Interviewer: The target is SpaM, a protein of the SPI-1 type III secretion system of Enterobacteriaceae. Its sequence is: MSLLHKVSRLKKNSELFRTRCEQRLHQLSRENAVLEASETSLNAQVDGLRQLLKTCQAEATVISPEQLRTLLRKQAVLRCKIQELRAQVQQLQTRRESLLKQSSEQQKKRNHFLRKEEAYDRWLCSRKKEMQRCALQRDETEQEENGNGKHYTAL

The starting binder is an antibody Fv with these heavy and light chains: VH: QVQLQQSGPRLVRPSQTLSLTCAISGDSITSSGNAWSWIRQSPSRGLEWLGRTIRIDEFINDYAVSVKSRITVNPDTSRNQFTLQLNSVTPEDTALYYCARSSSHKPPYFGTFDYWGQGTLVTVSS VL: QSALTQPASVSGSPGQSITISCTGTSSNVGGENYVSWYQQHPDKAPKVLLYETSKKPSGVSSRFSGSKSGNTASLTISGLQAEDQADYHCSSADSNERPVFGGGTKLTVL

Predicted complex (target, then binder):
């Protein structure tokens, strides 16, 4: 209705949108932490399988033809498993990149609404200071009317 | 030195839209705390405030109750001007129209008009 | 019909003092509310004479003064001069901080 009420409402709306952005940022941070933990676990599994593969290669120095055939099958299984786990890591890394992009966009929106909220708050504070100045000036005028006349302040 | 220069049609037919422009020089429409108003004057009703726009973060508009359903005040920061649109005019809207700037941060807030345009006499008739 | 009441006309002779009244309500003129005054010569836009009831912008003659008592504001012109012949308007804000005007007063210098 009044201008003061309109600006108060705009400030409250800006605060609401800023808070929603902050909530989304917290959600994205939690999702990234889950993906980071999963990536760390998968990388540890890859490292374990790489160590096992290295051990299999050391055993290949003295073996029979049938033992060689069995060893080569074991190595192939390990390499296939390592490839599968690294594909999963790549998929997690792609998802984490998407979360970082979303987080950057939300941070920009949060900052936008924060600046709006601060602008409205500065205006509201300035309005309150002017109302307080007018009340003090009115009190001085009433005192002057009761005892002494003093009318004007400079612009 | 702030100057307000008005332009727009001087004759409008009933039921049409009255549209006026106020170009600002010596100040910016984006200046914090200043309000940019439209005021009209007729012999029978005197001076009548119609509405204003003010920049805080974005522009906020405020309109007189008597015209609230028909009025729009549009700021244009790229041209440093603001416009009045008054829809569905009648002969009672015939008046001398002014744009004006109001002082900031003083009670009555935005009620003291320190710079005025030259005036545009708008006649609403068939 | 104007939100603030002014006399339609006032007249005076050169050198005299005259007063123009502006009567409203406790919500627009009375109490903490401020009144502004404008001078308007024929075919010219209004020009601010007084703001905050009694304050003068730079360049406004000391002959103009303003006061308020209850719901009535007053503009006083002392030492009346021919160039003071003009229309005079008072203004304040309503309870929603929207500007309101008086009906205007035509001052004639005899």

How does it sit on the target?

Designer: All structures and changes in binding here are computed, not measured. Numbering runs sequentially along each chain, without an antibody scheme.

The Fv lies across two mostly helical stretches of the target. Heavy-chain CDR-H2 sets Ile54 against target Leu3, Ile56 against target Val7, Tyr120 and Trp123, and Ile60 against target Leu10, while its Asp57 and Glu58 form salt bridges with target Lys116. CDR-H3 runs along the target from Ser126 to Cys134. Light-chain Tyr34 also meets target Cys134, and light-chain Glu97 pairs with target Arg127.

Interviewer: Do heavy-chain Ser32 to Phe and Gly111 to His, made together, reduce affinity for the target?

Designer: No, they raise the predicted affinity. In CDR-H1, Ser32 has no stable contact, whereas Phe rests against target Arg122 and Trp123. An aromatic ring suits both the tryptophan and the long arginine side chain. Heavy-chain Ile56 also gains target Ala119, and heavy-chain Ser104 reaches target Trp123. Position 111 in CDR-H3 makes no lasting contact either way, so Phe is the likelier cause, though it isn't tested alone. Both swaps carry forward.

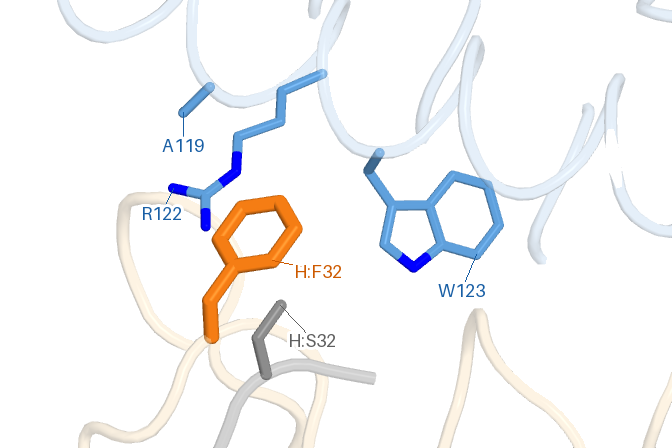
Heavy-chain Ser32 to Phe, with the old side chain in gray, the new one in orange, and target Ala119, Arg122 and Trp123 in blue. Only one of the repeated predictions is pictured each time, with dashes for its possible hydrogen bonds; the description keeps to bonds found in a majority of the models.

Interviewer: Does heavy-chain Phe110 to Ser impair binding?

Designer: No, predicted binding is left about intact. This CDR-H3 ring leans on target Leu3 and Arg127, and the small, polar serine gives up both contacts. Apparently a residue can touch the target without contributing much overall. The best design so far keeps Phe.

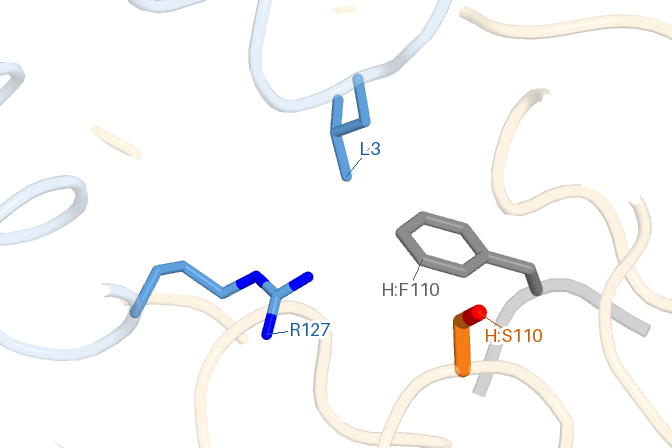
Heavy-chain Phe110 to Ser, beside target Leu3 and Arg127.

Interviewer: What consequence does heavy-chain Asp57 to Ala have?

Designer: Binding is predicted to become stronger. This CDR-H2 position loses its salt bridge to target Lys116 but still sits against that lysine and target Tyr120. A partly buried carboxylate has to shed water, and the salt bridge may not repay that cost, especially with heavy-chain Glu58 offering the same charge next door. Contacts also change elsewhere, with heavy-chain Phe32 gaining target Ala119. This variant becomes the best design so far.

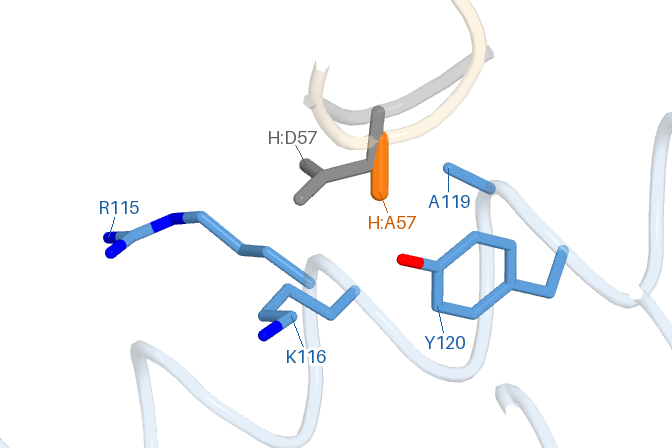
Heavy-chain Asp57 to Ala, with target Arg115, Lys116, Ala119 and Tyr120.

Interviewer: Would it bind better or worse with heavy-chain Ile60 to Pro, plus light-chain Gly31 to Thr and Ser95 to Arg?

Designer: Far worse, by the prediction. Beforehand, heavy-chain Ile60 lies against target Leu10, while light-chain Gly31 and Ser95 only graze target Arg138 and Ser2, respectively. The variant can't be placed reliably, so its contacts are unknown. Proline might distort CDR-H2 beside the backbone hydrogen bond from heavy-chain Asn61 to target Lys6, or the bulky arginine might crowd the target's N-terminus. None of these swaps is kept.

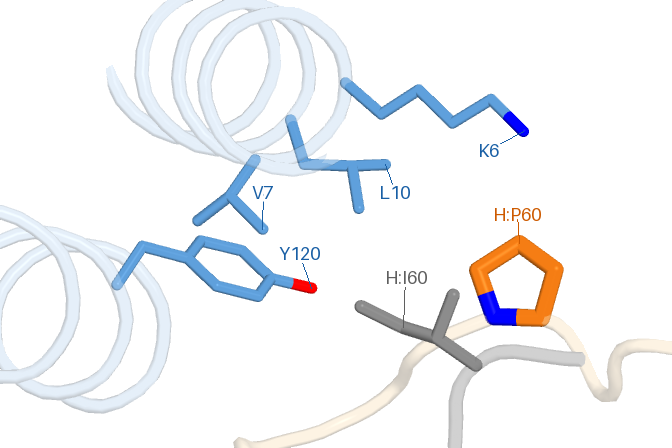
Heavy-chain Ile60 to Pro, near target Lys6, Val7, Leu10 and Tyr120.

Interviewer: Is light-chain Glu97 to Gln likely to strengthen binding?

Designer: No, it is predicted to be roughly neutral. In CDR-L3, Glu97 touches target Leu3 and Leu4, hydrogen-bonds to the latter's backbone and forms a salt bridge with target Arg127. Uncharged Gln retains only the packing on Leu4. New contacts elsewhere may compensate, including a backbone hydrogen bond from heavy-chain Ser104 to target Arg127. Glu stays.

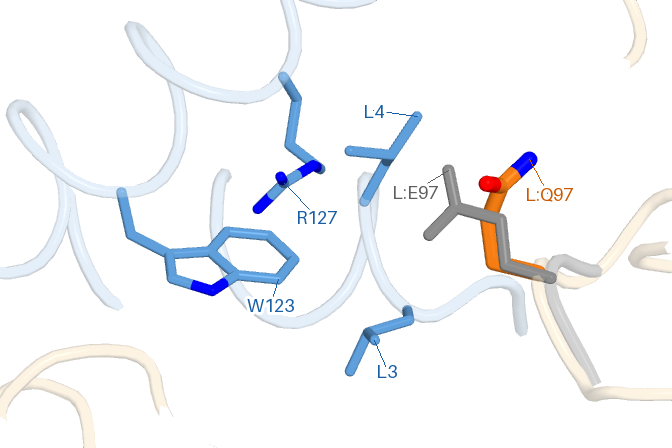
Light-chain Glu97 to Gln, with target Leu3, Leu4, Trp123 and Arg127.

Interviewer: Take heavy-chain His105 to Glu, with light-chain Glu32 to Tyr and Asn96 to Leu. Does that reduce affinity?

Designer: No, computed affinity rises. Heavy-chain His105 lies against target Trp123, Ser126 and Arg127. Glu still hydrogen-bonds to Ser126 and adds a salt bridge with target Arg122. Light-chain Glu32 meets only target Ala135, whereas Tyr covers target Met131, Cys134 and Ala135, a nonpolar patch that should suit a ring better than a charge. Light-chain position 96 touches target Ser2 either way.

The pose shifts too, and heavy-chain Asp62 loses its salt bridge with target Lys6, so no single swap can take the credit. All three enter the best design so far.

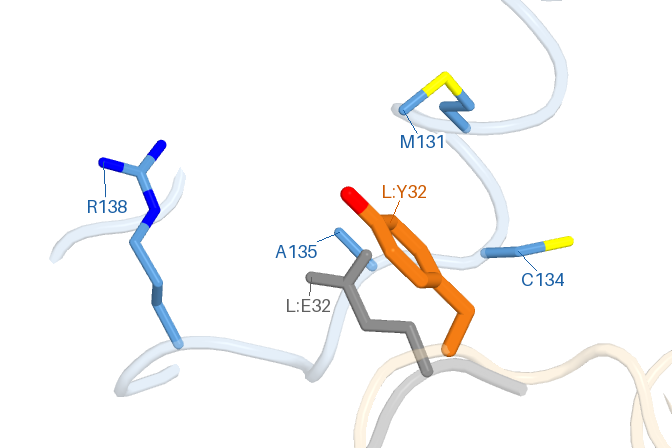
Light-chain Glu32 to Tyr, alongside target Met131, Cys134, Ala135 and Arg138.

Interviewer: Do heavy-chain Ser104 to Ile and Tyr109 to Gly impair binding?

Designer: No, modelled binding stays about level. Within CDR-H3, position 104 trades hydrogen bonds to target Arg127 for packing on target Trp123, Ser126 and Arg127. Position 109 loses its contact with target Arg133 and just brushes target Glu130. Light-chain Asn33 and Tyr34 gain hydrogen bonds to target Gln137 and Arg127, respectively. Gains and losses may cancel, and neither swap is adopted.

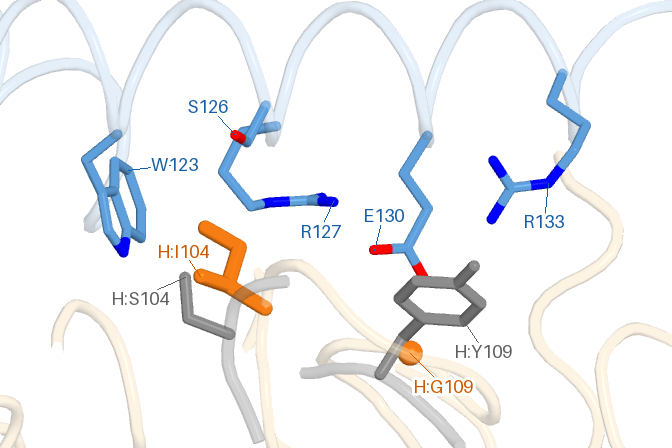
Heavy-chain Ser104 to Ile and Tyr109 to Gly, with target Trp123, Ser126, Arg127, Glu130 and Arg133.

Interviewer: What happens to binding with heavy-chain Ile56 to Tyr and Ser104 to Glu, plus light-chain Gly30 to Ile?

Designer: It is predicted to become much weaker, and no dependable pose emerges. Heavy-chain Ile56 normally nestles among target Val7, Ala119, Tyr120 and Trp123, where tyrosine may be too large. Replacing heavy-chain Ser104 could also disturb its hydrogen bonds to target Arg127. Light-chain Gly30 hardly reaches target Leu136, but its loop may need glycine's flexibility. These causes can't be separated, and the variant is dropped.

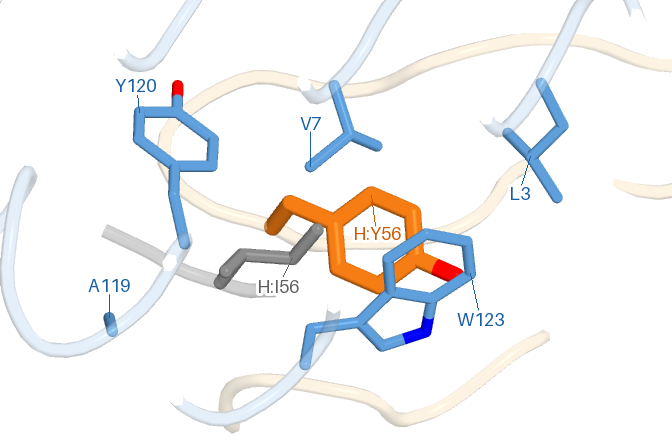
Heavy-chain Ile56 to Tyr, among target Leu3, Val7, Ala119, Tyr120 and Trp123.

Interviewer: Would binding be better or worse after heavy-chain Phe32 to Asp and light-chain Lys55 to Glu?

Designer: Worse, the prediction says. Heavy-chain Asp32 forms a salt bridge with target Arg122 but gives up the ring's packing on target Ala119, Arg122 and Trp123. Heavy-chain Glu105 loses its own bridge to that arginine, so one ion pair merely replaces another. In CDR-L2, Glu55 removes a positive charge near target Arg133 but finds no stable partner. The lost packing plausibly outweighs that relief. Neither swap is kept.

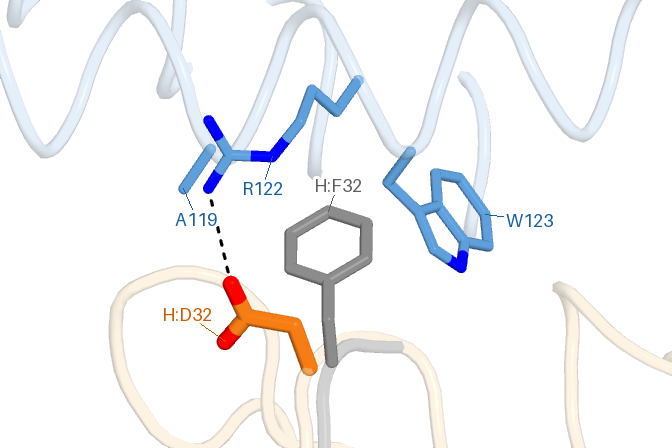
Heavy-chain Phe32 to Asp, facing target Ala119, Arg122 and Trp123.

Interviewer: Are heavy-chain Ile56 to Met and Phe110 to Trp likely to strengthen binding?

Designer: No, they are expected to weaken it greatly. Ile56 occupies the hydrophobic patch around target Val7 and Tyr120, and Phe110 lies on target Leu3, Trp123 and Arg127. The variant has no trustworthy pose to compare. Both replacements remain hydrophobic, which suggests a problem of shape: Met is longer and unbranched, and Trp is bulkier. Either could be responsible, and the best design so far stands.

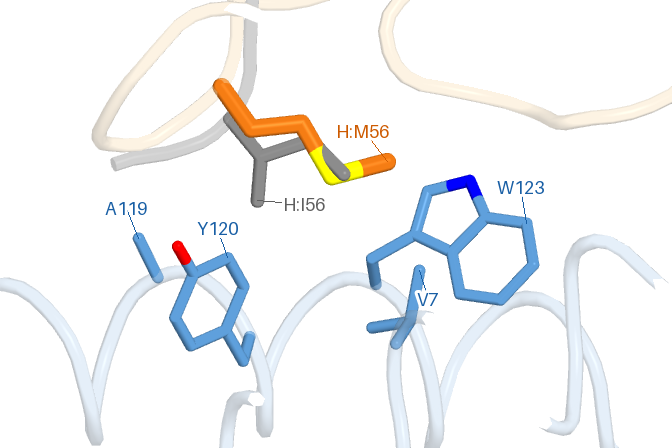
Heavy-chain Ile56 to Met, with target Val7, Ala119, Tyr120 and Trp123.

Interviewer: Do heavy-chain Gly33 to Ile and Glu58 to Tyr, with light-chain Tyr34 to Gly, reduce affinity?

Designer: Yes, predicted affinity falls sharply, and the binder's placement becomes uncertain. Heavy-chain Gly33 skims target Trp123, perhaps leaving no room for Ile. Heavy-chain Glu58 pairs with target Lys116 and hydrogen-bonds to target Tyr120, and tyrosine can't supply its charge. Light-chain Tyr34 rests on target Glu130 and Cys134 with a ring that glycine lacks. Each change could hurt, and none carries forward.

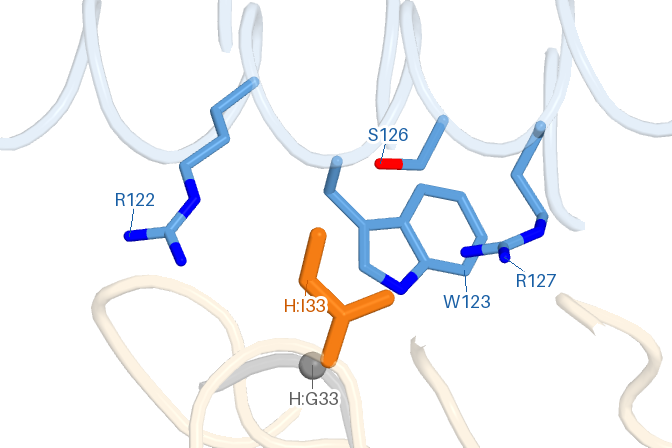
Heavy-chain Gly33 to Ile, laid onto the earlier design's pose, with target Arg122, Trp123, Ser126 and Arg127.

Interviewer: Does light-chain Tyr34 to Phe impair binding?

Designer: No, computed binding is about the same. The CDR-L1 ring still meets target Glu130 and Cys134, and now target Met131 too. The hydroxyl appears dispensable, but removing it brings no clear advantage, so Tyr remains.

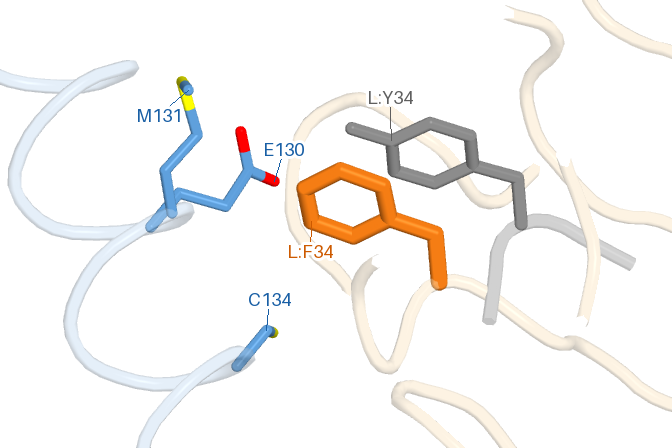
Light-chain Tyr34 to Phe, beside target Glu130, Met131 and Cys134.

Interviewer: What follows from heavy-chain Tyr109 to Gly, with light-chain Leu96 to Asp and Glu97 to Asp?

Designer: Predicted binding is essentially unchanged. Heavy-chain position 109 again lets go of target Arg133, and light-chain position 96 loosens its contact with target Ser2. Light-chain Glu97 only grazes target Leu3 and Leu4 in the current pose, while Asp makes a salt bridge with target Arg127. That may offset the losses, or all these contacts may matter little. The variant is set aside.

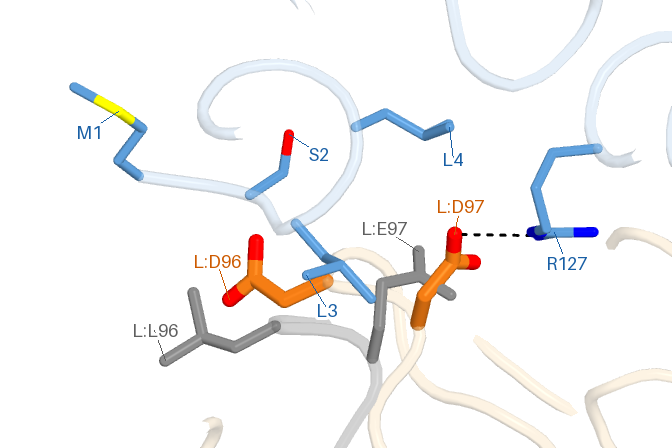
Light-chain Glu97 to Asp and Leu96 to Asp, with target Met1, Ser2, Leu3, Leu4 and Arg127.

Interviewer: Would it bind better or worse with heavy-chain Ala57 to Thr, plus light-chain Gly31 to Thr and Asn33 to Ser?

Designer: Neither, it is predicted to be similar. Heavy-chain Thr57 stays against target Lys116 and exchanges packing on target Tyr120 for a hydrogen bond. Light-chain Ser33 preserves the backbone-to-backbone hydrogen bond with target Cys134 and also reaches target Gln137. Light-chain position 31 remains peripheral, moving from target Leu136 toward Ala135 and Arg138. Its tolerance of Thr here hints that heavy-chain Pro60 or light-chain Arg95 caused the earlier drop. These swaps aren't kept.

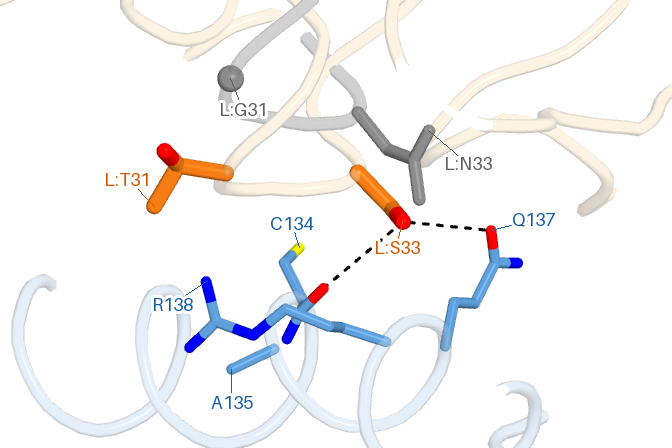
Light-chain Asn33 to Ser and Gly31 to Thr, near target Cys134, Ala135, Gln137 and Arg138.

Interviewer: Which design comes out best overall?

Designer: The one with heavy-chain Ser32 to Phe, Asp57 to Ala, His105 to Glu and Gly111 to His, plus light-chain Glu32 to Tyr and Asn96 to Leu. It is predicted to bind far better than the start, with moderate confidence in the interface. Its sequences are: VH: QVQLQQSGPRLVRPSQTLSLTCAISGDSITSFGNAWSWIRQSPSRGLEWLGRTIRIAEFINDYAVSVKSRITVNPDTSRNQFTLQLNSVTPEDTALYYCARSSSEKPPYFHTFDYWGQGTLVTVSS VL: QSALTQPASVSGSPGQSITISCTGTSSNVGGYNYVSWYQQHPDKAPKVLLYETSKKPSGVSSRFSGSKSGNTASLTISGLQAEDQADYHCSSADSLERPVFGGGTKLTVL

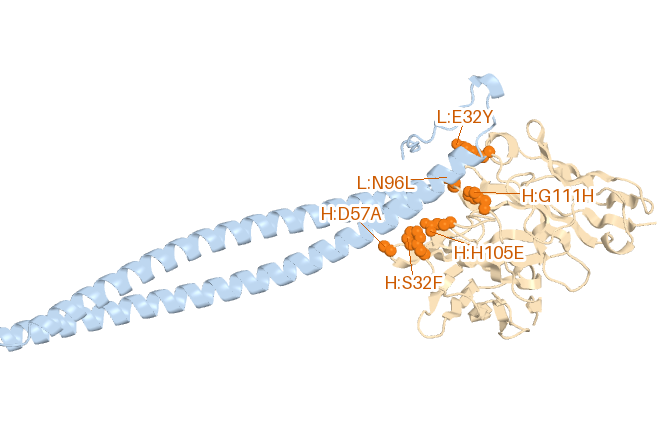
The whole final complex, with the target in pale blue, the binder in pale orange, and side chains that differ from the start as orange spheres.

Interviewer: So what does this target want from a binder?

Designer: The predictions favor well-fitted hydrophobic cover over target Val7, Ala119, Tyr120 and Trp123, supplied by heavy-chain Ile56 and an aromatic ring at heavy-chain 32, with heavy-chain Ile60 on target Leu10. Heavy-chain 57 does better small and uncharged, the only gain traced to a single swap. The best design also places heavy-chain Glu58 and Glu105 opposite target Lys116 and Arg122, and rings at light-chain 32 and 34 around target Cys134. Heavy-chain 109 and 110 seem to tolerate smaller residues, and light-chain 97 needn't be charged.

The predictions argue against trading the ring at heavy-chain 32 for a salt bridge. They also caution against reshaping heavy-chain Ile56, putting proline at heavy-chain 60, adding bulk at heavy-chain 33 or 110, or removing heavy-chain Glu58's charge or light-chain Tyr34's ring, though all these warnings come from variants with several swaps.